# Designing a nanobody against a Bacteroidota pyrophosphokinase

Target, 2-amino-4-hydroxy-6-hydroxymethyldihydropteridine pyrophosphokinase (possibly one domain): MNQSILVIGGNLGPREQHLQQAVSLIHAEAGPVRKASALYETAAWGKVEQPAYLNQALLIDTVLEAPALLEKLLEIEHRIGRIRREKWGARVIDIDIIFYNDAIIQTPTLKVPHPQMQHRRFVLVPIVEIAPDWVHPLLGRNMVELLEQTSDTLEVRKVQ

Starting nanobody: EVQLVESGGGLVQPGGSLRLSCAASGRTDIIRATGWFRQAPGQEREFVALIYFRGDSTDYSDSAKGRFTISRDNAKNTVYLQMNSLKPEDTGVYFCAARESLSPGFDYWGQGTQVTVSS

Predicted complex (target, then binder):
């Protein structure tokens, strides 16, 4: 049994429904979701032409190896994206692998830990909610420390 | 940093075709998806087509489906929009936009290229 931290996100339309569909499919097909953060909204501040982004962190258990997990998650993204049509038209949901156990994976198709995670408040804030003590295997710091150290100032607001 | 430059716009008669190009430069290795959006005067910007770089999956607006095709050439860091059976309502400024992984939306936008469909 392996542990993985995922971040899922999307913008436009019924974003909460897209995220809930992703959680349900992940739980059923990739492995049980042990913890899910609240939904977090990034302000569209500074990018007034784009709708706000909604995201959520998940801690899952999975029997899948990391390449097979990635393939499953890409399939789930594709299925959710194909069934939605809204004014913006793009019903893209992103499911990103942030951590997989304490592994360091550096292939053309998969980089774990995710190489940008430490620079993004909208990733770090929800992860701190569900796994504050998780240690980054390359950086040697936990999620609370990474959030404190990031220079990203983008506003992230919990949705009740 | 990613820079996007659109080209291929112009004036075309109804029923005609155009092929738009979106050339990306800079840190293109971080791009996860590229899409095309359009904006007619006095209208909000609307989605046209999207290509997702992992797996090359695509999505289209209802108005584009069956008439437009999005594709990419990895070697040239270029995304294309082939537009066939053009209608006057397709008139507008066409923007390409790119999104990196773990980004709250489309972070990079081109300046746009004008498409005019009129008799």
């Amino acid at each position: 049994m392996n542990q993985s931290i995922l971040v899922i996100g999307g913008n436009l339309g019924p974003r909460e429904q897209h995220l809930q569909q992703a959680v349900s499919l992940i739980h059923a097909e990739a492995g049980p979701v042990r913890k899910a953060s609240a939904l977090y909204e990034t302000a569209a501040w500074g990018k007034v032409e784009q709708p706000a982004y909604l995201n959520q962190a998940l801690l899952i258990d999975t029997v899948l190896e990391a390449p097979a997990l990635l393939e499953k998650l890409l399939e789930i993204e594709h299925r959710i994206g194909r069934i939605r049509r809204e004014k913006w038209g793009a019903r893209v949901i992103d499911i990103d692998i942030i951590f997989y156990n304490d592994a360091i994976i550096q292939t053309p198709t998969l980089k774990v830990p995710h190489p940008q995670m430490q620079h993004r408040r909208f990733v770090l804030v929800p992860i701190v909610e569900i796994a504050p003590d998780w240690v980054h295997p390359l950086l040697g710091r936990n999620m609370v420390e990474l959030l404190e150290q990031t220079s990203d100032t983008l506003e992230v607001r919990k949705v009740q | 940093e990613v820079q996007l430059v659109e080209s291929g716009g112009g004036l075309v008669q109804p029923g005609g075709s155009l092929r738009l190009s979106c050339a990306a430069s800079g840190r293109t290795d971080i791009i996860r998806a590229t899409g095309w959006f359009r904006q007619a005067p006095g209208q909000e910007r609307e989605f046209v087509a999207l290509i997702y770089f992992r797996g090359d999956s695509t999505d289209y607006s209802d108005s584009a489906k069956g008439r437009f095709t999005i594709s990419r050439d990895n070697a040239k860091n270029t995304v294309y929009l082939q537009m066939n059976s053009l209608k006057p309502e397709d008139t507008g400024v066409y923007f390409c936009a790119a999104r990196e992984s773990l980004s709250p939306g489309f972070d990079y936008w081109g300046q746009g290229t004008q498409v005019t469909v009129s008799s």

The target site combines aromatic residues (W45, Y53, F122), a largely nonpolar pocket (I98, H114, M117, V123), acids (E77, D94, D96) and bases (R91, K111, R120). All structures and outcomes here are predictions, untested by experiment.

Numbering is sequential, without an antibody scheme. Changes always belong to the binder, and each design modifies the reference, the best design so far.

## 1. Y52F and L102I

Problem: Binder Y52 grazes target D94. In CDR3, L102 fills the pocket, its backbone hydrogen-bonding to target R120. How do Y52F and L102I fare?

Solution: Predicted binding is reduced, and no reliable pose emerges. Isoleucine branches nearer the backbone and may fit poorly, though the lost hydroxyl could also matter.

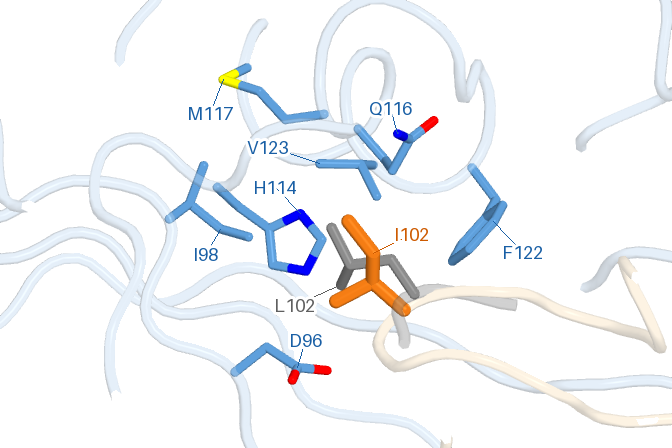
L102I near target D96, I98 and H114, with the old side chain gray, the new orange and target residues blue. Dashes in these pictures mark polar contacts in a single prediction; only those that persist from model to model count as bonds in the text.

## 2. D59Y and L102V

Problem: Binder D59 in CDR2 brushes target A90, while L102 occupies the pocket. What follows from D59Y with L102V?

Solution: The design ranks worse, its placement uncertain. Valine may underfill the pocket, or tyrosine may be too bulky.

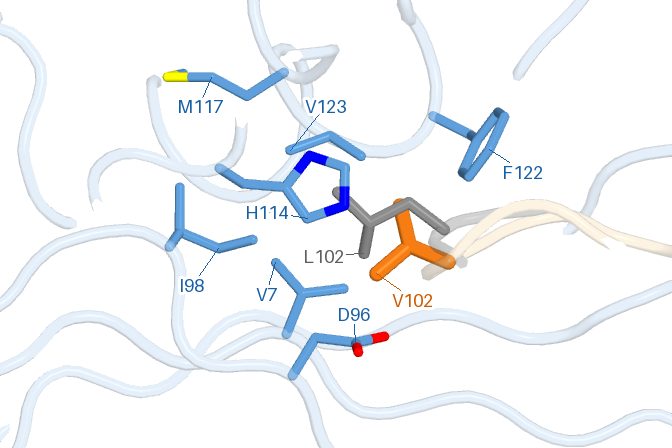
L102V near target I98, M117 and V123.

## 3. S57N and P104E

Problem: Binder S57 lightly touches target H78, and P104 rests on target Y53 and F122. What do S57N and P104E do?

Solution: Predicted affinity falls, without a dependable pose. Burying a charge between aromatic rings is a plausible cost.

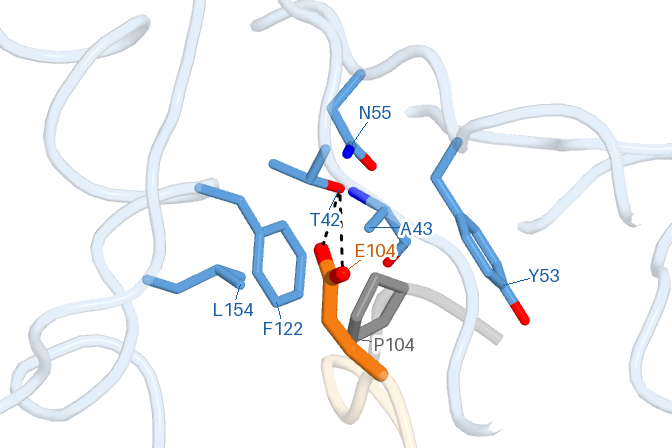
P104E near target Y53 and F122.

## 4. A33Y and P104L

Problem: Binder A33 in CDR1 has no stable partner, while P104 meets those target rings. How do A33Y and P104L compare?

Solution: Predicted binding is improved, and both enter the reference. L104 keeps the rings, adds target A44 and W45, and hydrogen-bonds to Y53 through its backbone. Y33 only skims target R91 and D94, so fuller nonpolar packing by leucine is the likelier cause.

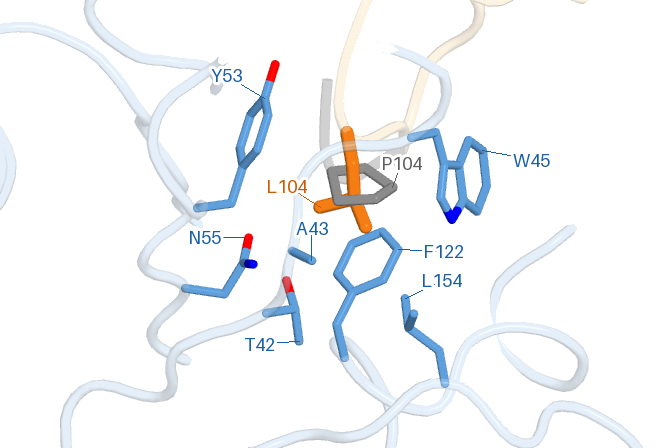
P104L near target W45, Y53 and F122.

## 5. D29F and E100G

Problem: Binder D29 grazes target K111, and E100 forms a salt bridge with target R120. What comes of D29F with E100G?

Solution: Predicted binding is essentially unchanged, so the reference stays. The pose shifts, F29 lies against target T109 and K111, and G100 has no lasting contact. New packing may offset the lost bridge.

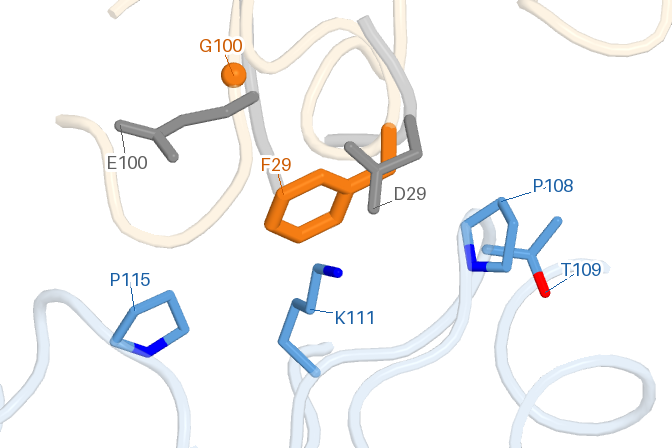
D29F and E100G with target T109 and K111, the old binder overlaid on the new pose.

## 6. S103H and L104Y

Problem: Binder S103 brushes target W45, Y53 and F122, which L104 presses against. What happens with S103H and L104Y?

Solution: A large predicted loss follows, with no credible pose. Two added rings may overcrowd this aromatic patch.

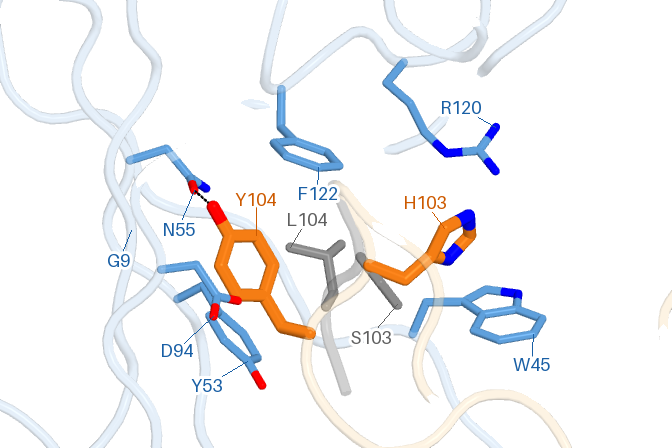
L104Y and S103H near target W45, Y53 and F122.

## 7. R32V and L104M

Problem: Binder R32 pairs with target E77 and D96, and L104 covers the aromatic patch. How do R32V and L104M fare?

Solution: The design ranks worse and has no settled pose. Valine cannot form salt bridges, and flexible methionine may pack less snugly; either could be responsible.

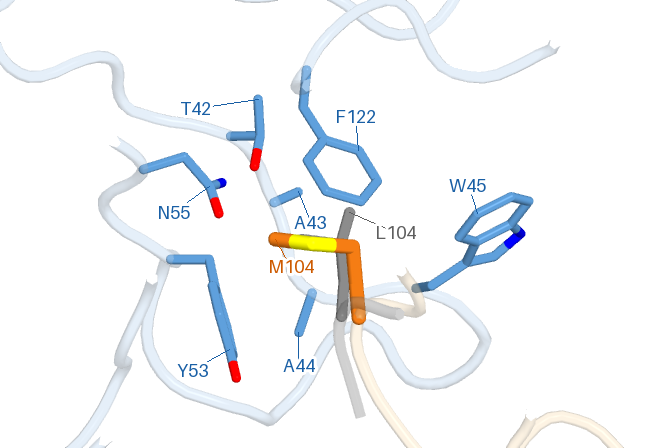
L104M near target W45, Y53 and F122.

## 8. S57T and R99Q

Problem: Binder S57 skims target H78. R99 contacts target Y53 and forms a salt bridge with D94. What do S57T and R99Q bring?

Solution: Predicted affinity rises, and both are kept. T57 packs against and hydrogen-bonds to H78, while Q99 hydrogen-bonds to target R91. Threonine's methyl may add packing, and neutral glutamine may suit the nearby positive charge.

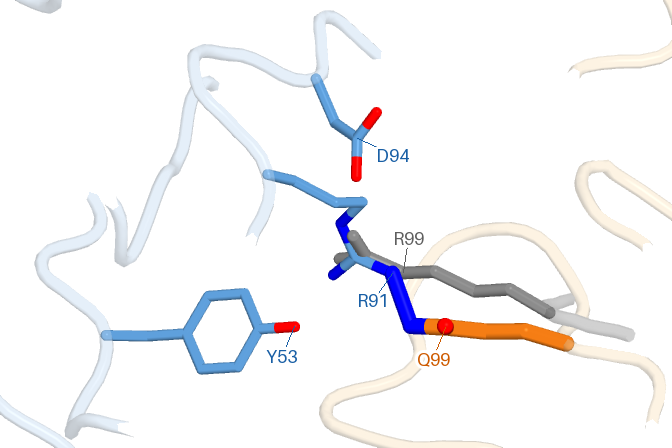
R99Q near target Y53, R91 and D94.

## 9. Y33N and T34I

Problem: Binder Y33 now lies against target R91 and hydrogen-bonds to D94, while T34 has no regular partner. What results from Y33N with T34I?

Solution: The pair is computed to be unfavorable. Neither new residue holds a contact, and T57 loses its bond to target H78. Asparagine is probably too short to replace tyrosine.

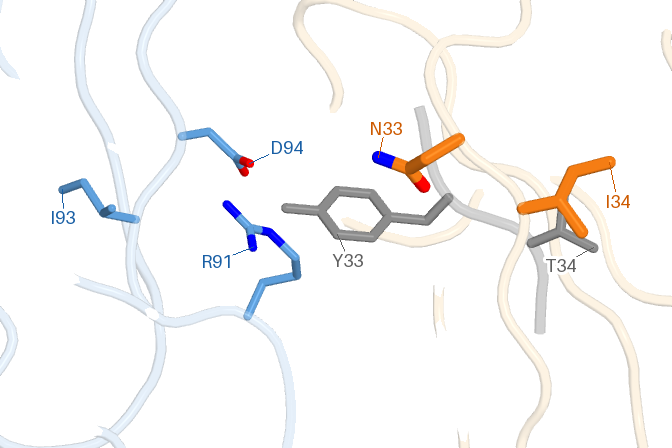
Y33N and T34I near target R91 and D94.

## 10. S101T and L102F

Problem: Binder S101 hydrogen-bonds to target H114, next to L102 in the pocket. How do S101T and L102F compare?

Solution: Predicted binding is sharply reduced, leaving the pose unresolved. Both add bulk where space may be tight.

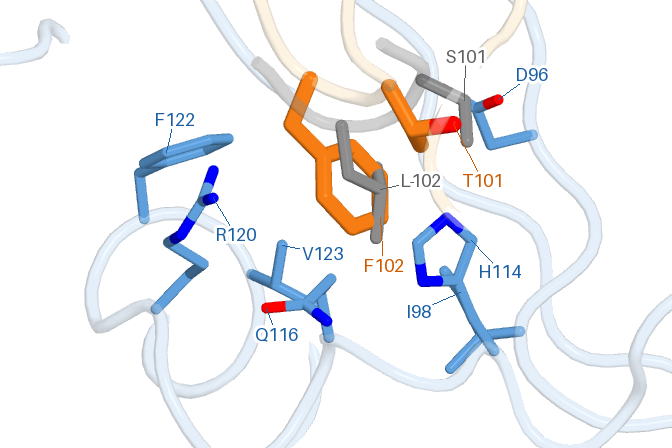
L102F and S101T near target I98, H114 and V123.

## 11. S101Y and L102H

Problem: With the same serine bond and leucine packing in the reference, what do S101Y and L102H do?

Solution: The design ranks far worse, without a trustworthy pose. Tyrosine may not fit, and polar histidine may suit the pocket poorly.

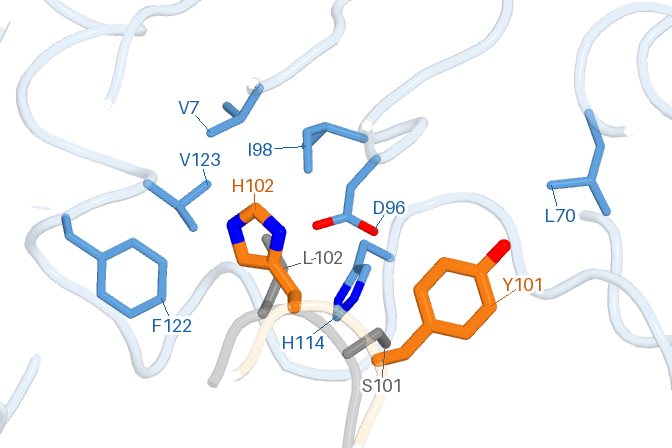
L102H and S101Y near target D96, I98 and H114.

## 12. D59M and S101T

Problem: Binder D59 now grazes target E86, and S101 bonds to target H114. What follows from D59M with S101T?

Solution: Predicted affinity falls steeply, and no convincing pose appears. S101T is shared with design 10, suggesting that even one methyl crowds this position, though D59M is not excluded.

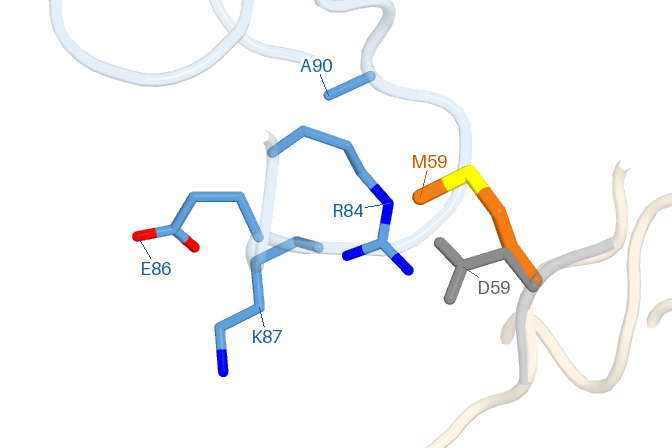
D59M near target E86 and K87, the variant overlaid on the earlier pose.

## 13. Y52M and G105L

Problem: Binder Y52 now hydrogen-bonds to target E77, while G105 brushes target W45, Q50 and Y53. How do Y52M and G105L fare?

Solution: The predicted loss is large and the placement unclear. CDR3 may need glycine's small size or backbone freedom, though methionine also lacks tyrosine's hydroxyl.

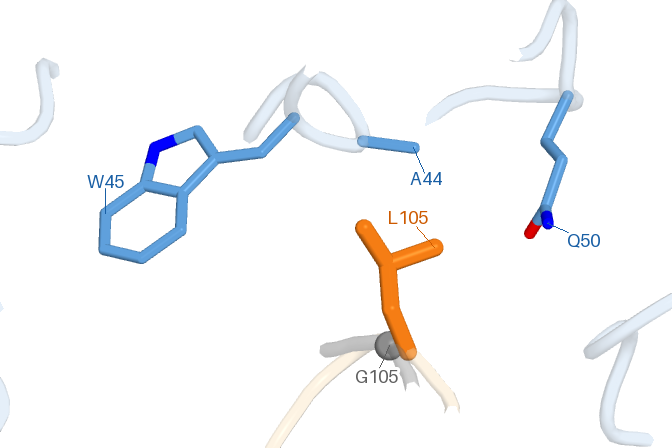
G105L near target A44, W45 and Q50.

## 14. D29F and I30L

Problem: Binder D29 now forms a salt bridge with target K111, and I30 has no steady partner. What comes of D29F with I30L?

Solution: The pair is computed to be favorable and joins the reference. F29 rests on K111, and L30 reaches target H114 and P115. D29F gave no gain alongside E100G, so leucine's packing, retaining E100, or both may explain the difference.

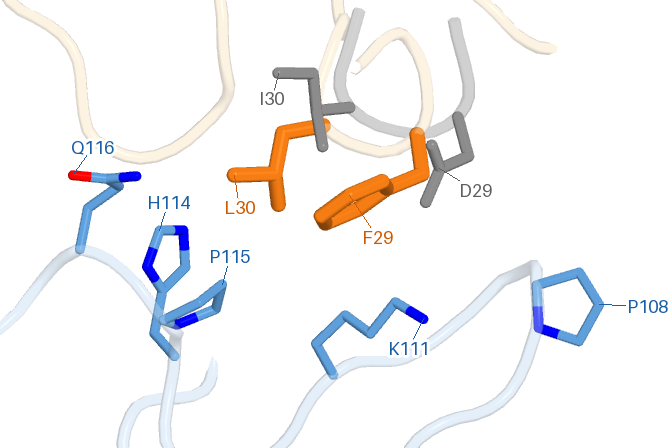
D29F and I30L near target K111, H114 and P115.

## 15. F53P and L102I

Problem: Binder F53 skims target L74, and L102 fills the pocket with backbone bonds to target D96 and R120. What do F53P and L102I do?

Solution: Predicted binding is greatly reduced. P53 packs against L74. I102 stays in the pocket but lacks the R120 bond, and L30 leaves target H114 and P115. Isoleucine may displace CDR3, or proline may distort CDR2.

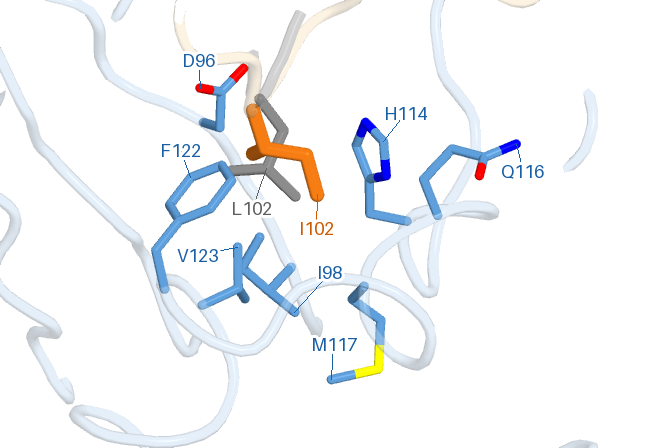
L102I near target D96, I98 and H114.

## 16. S101R and F106Y

Problem: Binder S101 hydrogen-bonds to target H114 and R120, while F106 lightly touches target W45 and its surroundings. How do S101R and F106Y compare?

Solution: The design ranks far worse. R101 pairs with target D96 and Y106 meets W45, but serine's bonds, L30's packing and Y33's bond to target D94 disappear. Arginine's bulk may unseat its neighbors.

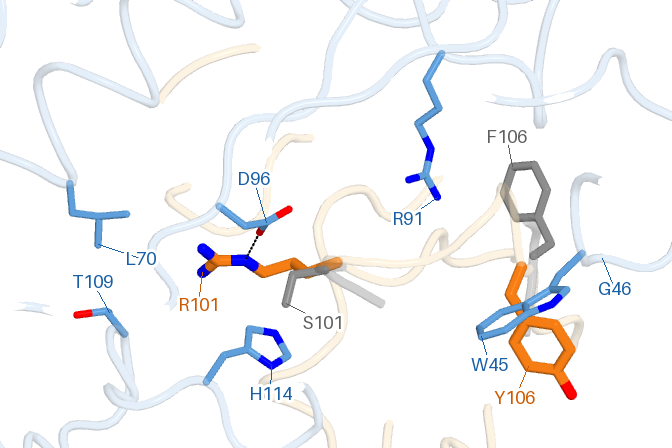
S101R and F106Y near target W45, D96 and H114.

## 17. F29H and Y33F

Problem: Binder F29 rests on target K111, and Y33 engages target R91 and D94. What results from F29H with Y33F?

Solution: Predicted affinity falls. Both rings keep their packing, but F33 cannot hydrogen-bond to D94. As with Y33N, losing that bond may be costly, although F29H could contribute.

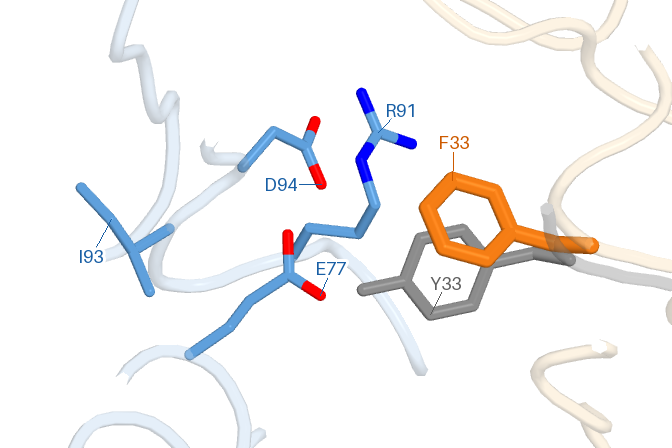
Y33F near target R91 and D94.

## 18. T34I and Y52S

Problem: Binder T34 has no stable contact, and Y52 hydrogen-bonds to target E77. What happens with T34I and Y52S?

Solution: There is a predicted gain, and both are kept. Neither holds a target contact, so the effect seems indirect. Binder R54 replaces R32 as E77's partner, and L50 meets target R91. Small serine may allow this rearrangement, but the contacts leave the cause open.

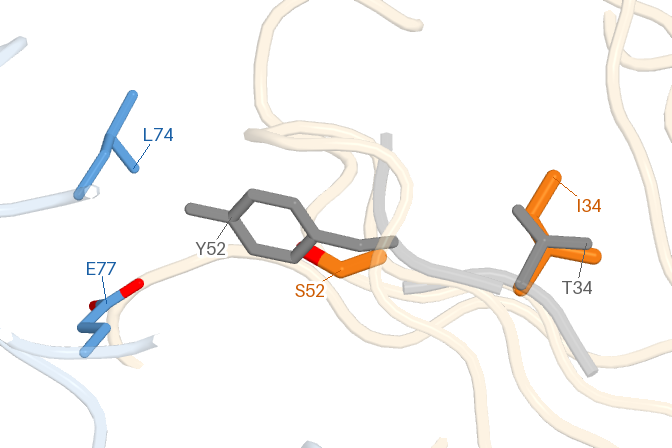
Y52S and T34I near target L74 and E77.

## What this target favors

Design 18 is the overall best, ranking far better than the start with a confidently predicted interface. It carries D29F, I30L, A33Y, T34I, Y52S, S57T, R99Q and P104L.

Final sequence: EVQLVESGGGLVQPGGSLRLSCAASGRTFLIRYIGWFRQAPGQEREFVALISFRGDTTDYSDSAKGRFTISRDNAKNTVYLQMNSLKPEDTGVYFCAAQESLSLGFDYWGQGTQVTVSS

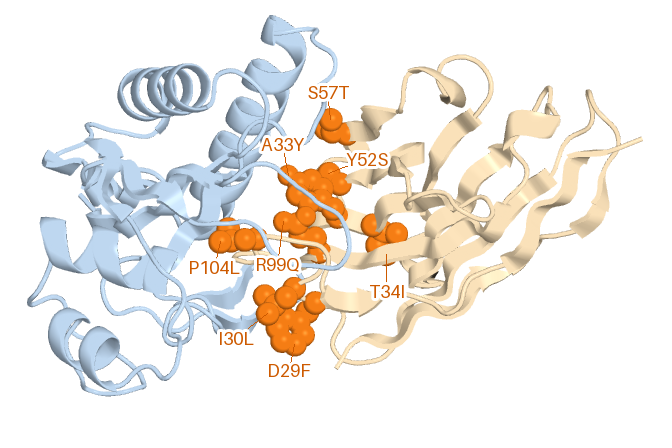
The final complex, with the target pale blue, the binder pale orange and changed side chains as orange spheres.

The predictions favor two CDR3 leucines: L102 in the pocket of target I98, H114, M117 and V123, and L104 against target W45, Y53 and F122. Beside them, small S101 hydrogen-bonds to target H114.

Around this core, they favor nonpolar F29 and L30 along target K111 and H114 to Q116, and Y33's ring and hydroxyl at target R91 and D94. Binder R32 and R54 complement the target's acids, while neutral T57 and Q99 meet target H78 and Y53 respectively.

Because changes come in pairs, individual effects remain inferences. Still, the predictions argue against replacing L102, enlarging S101, S103 or G105, putting a charge or large ring at 104, and removing Y33's hydroxyl.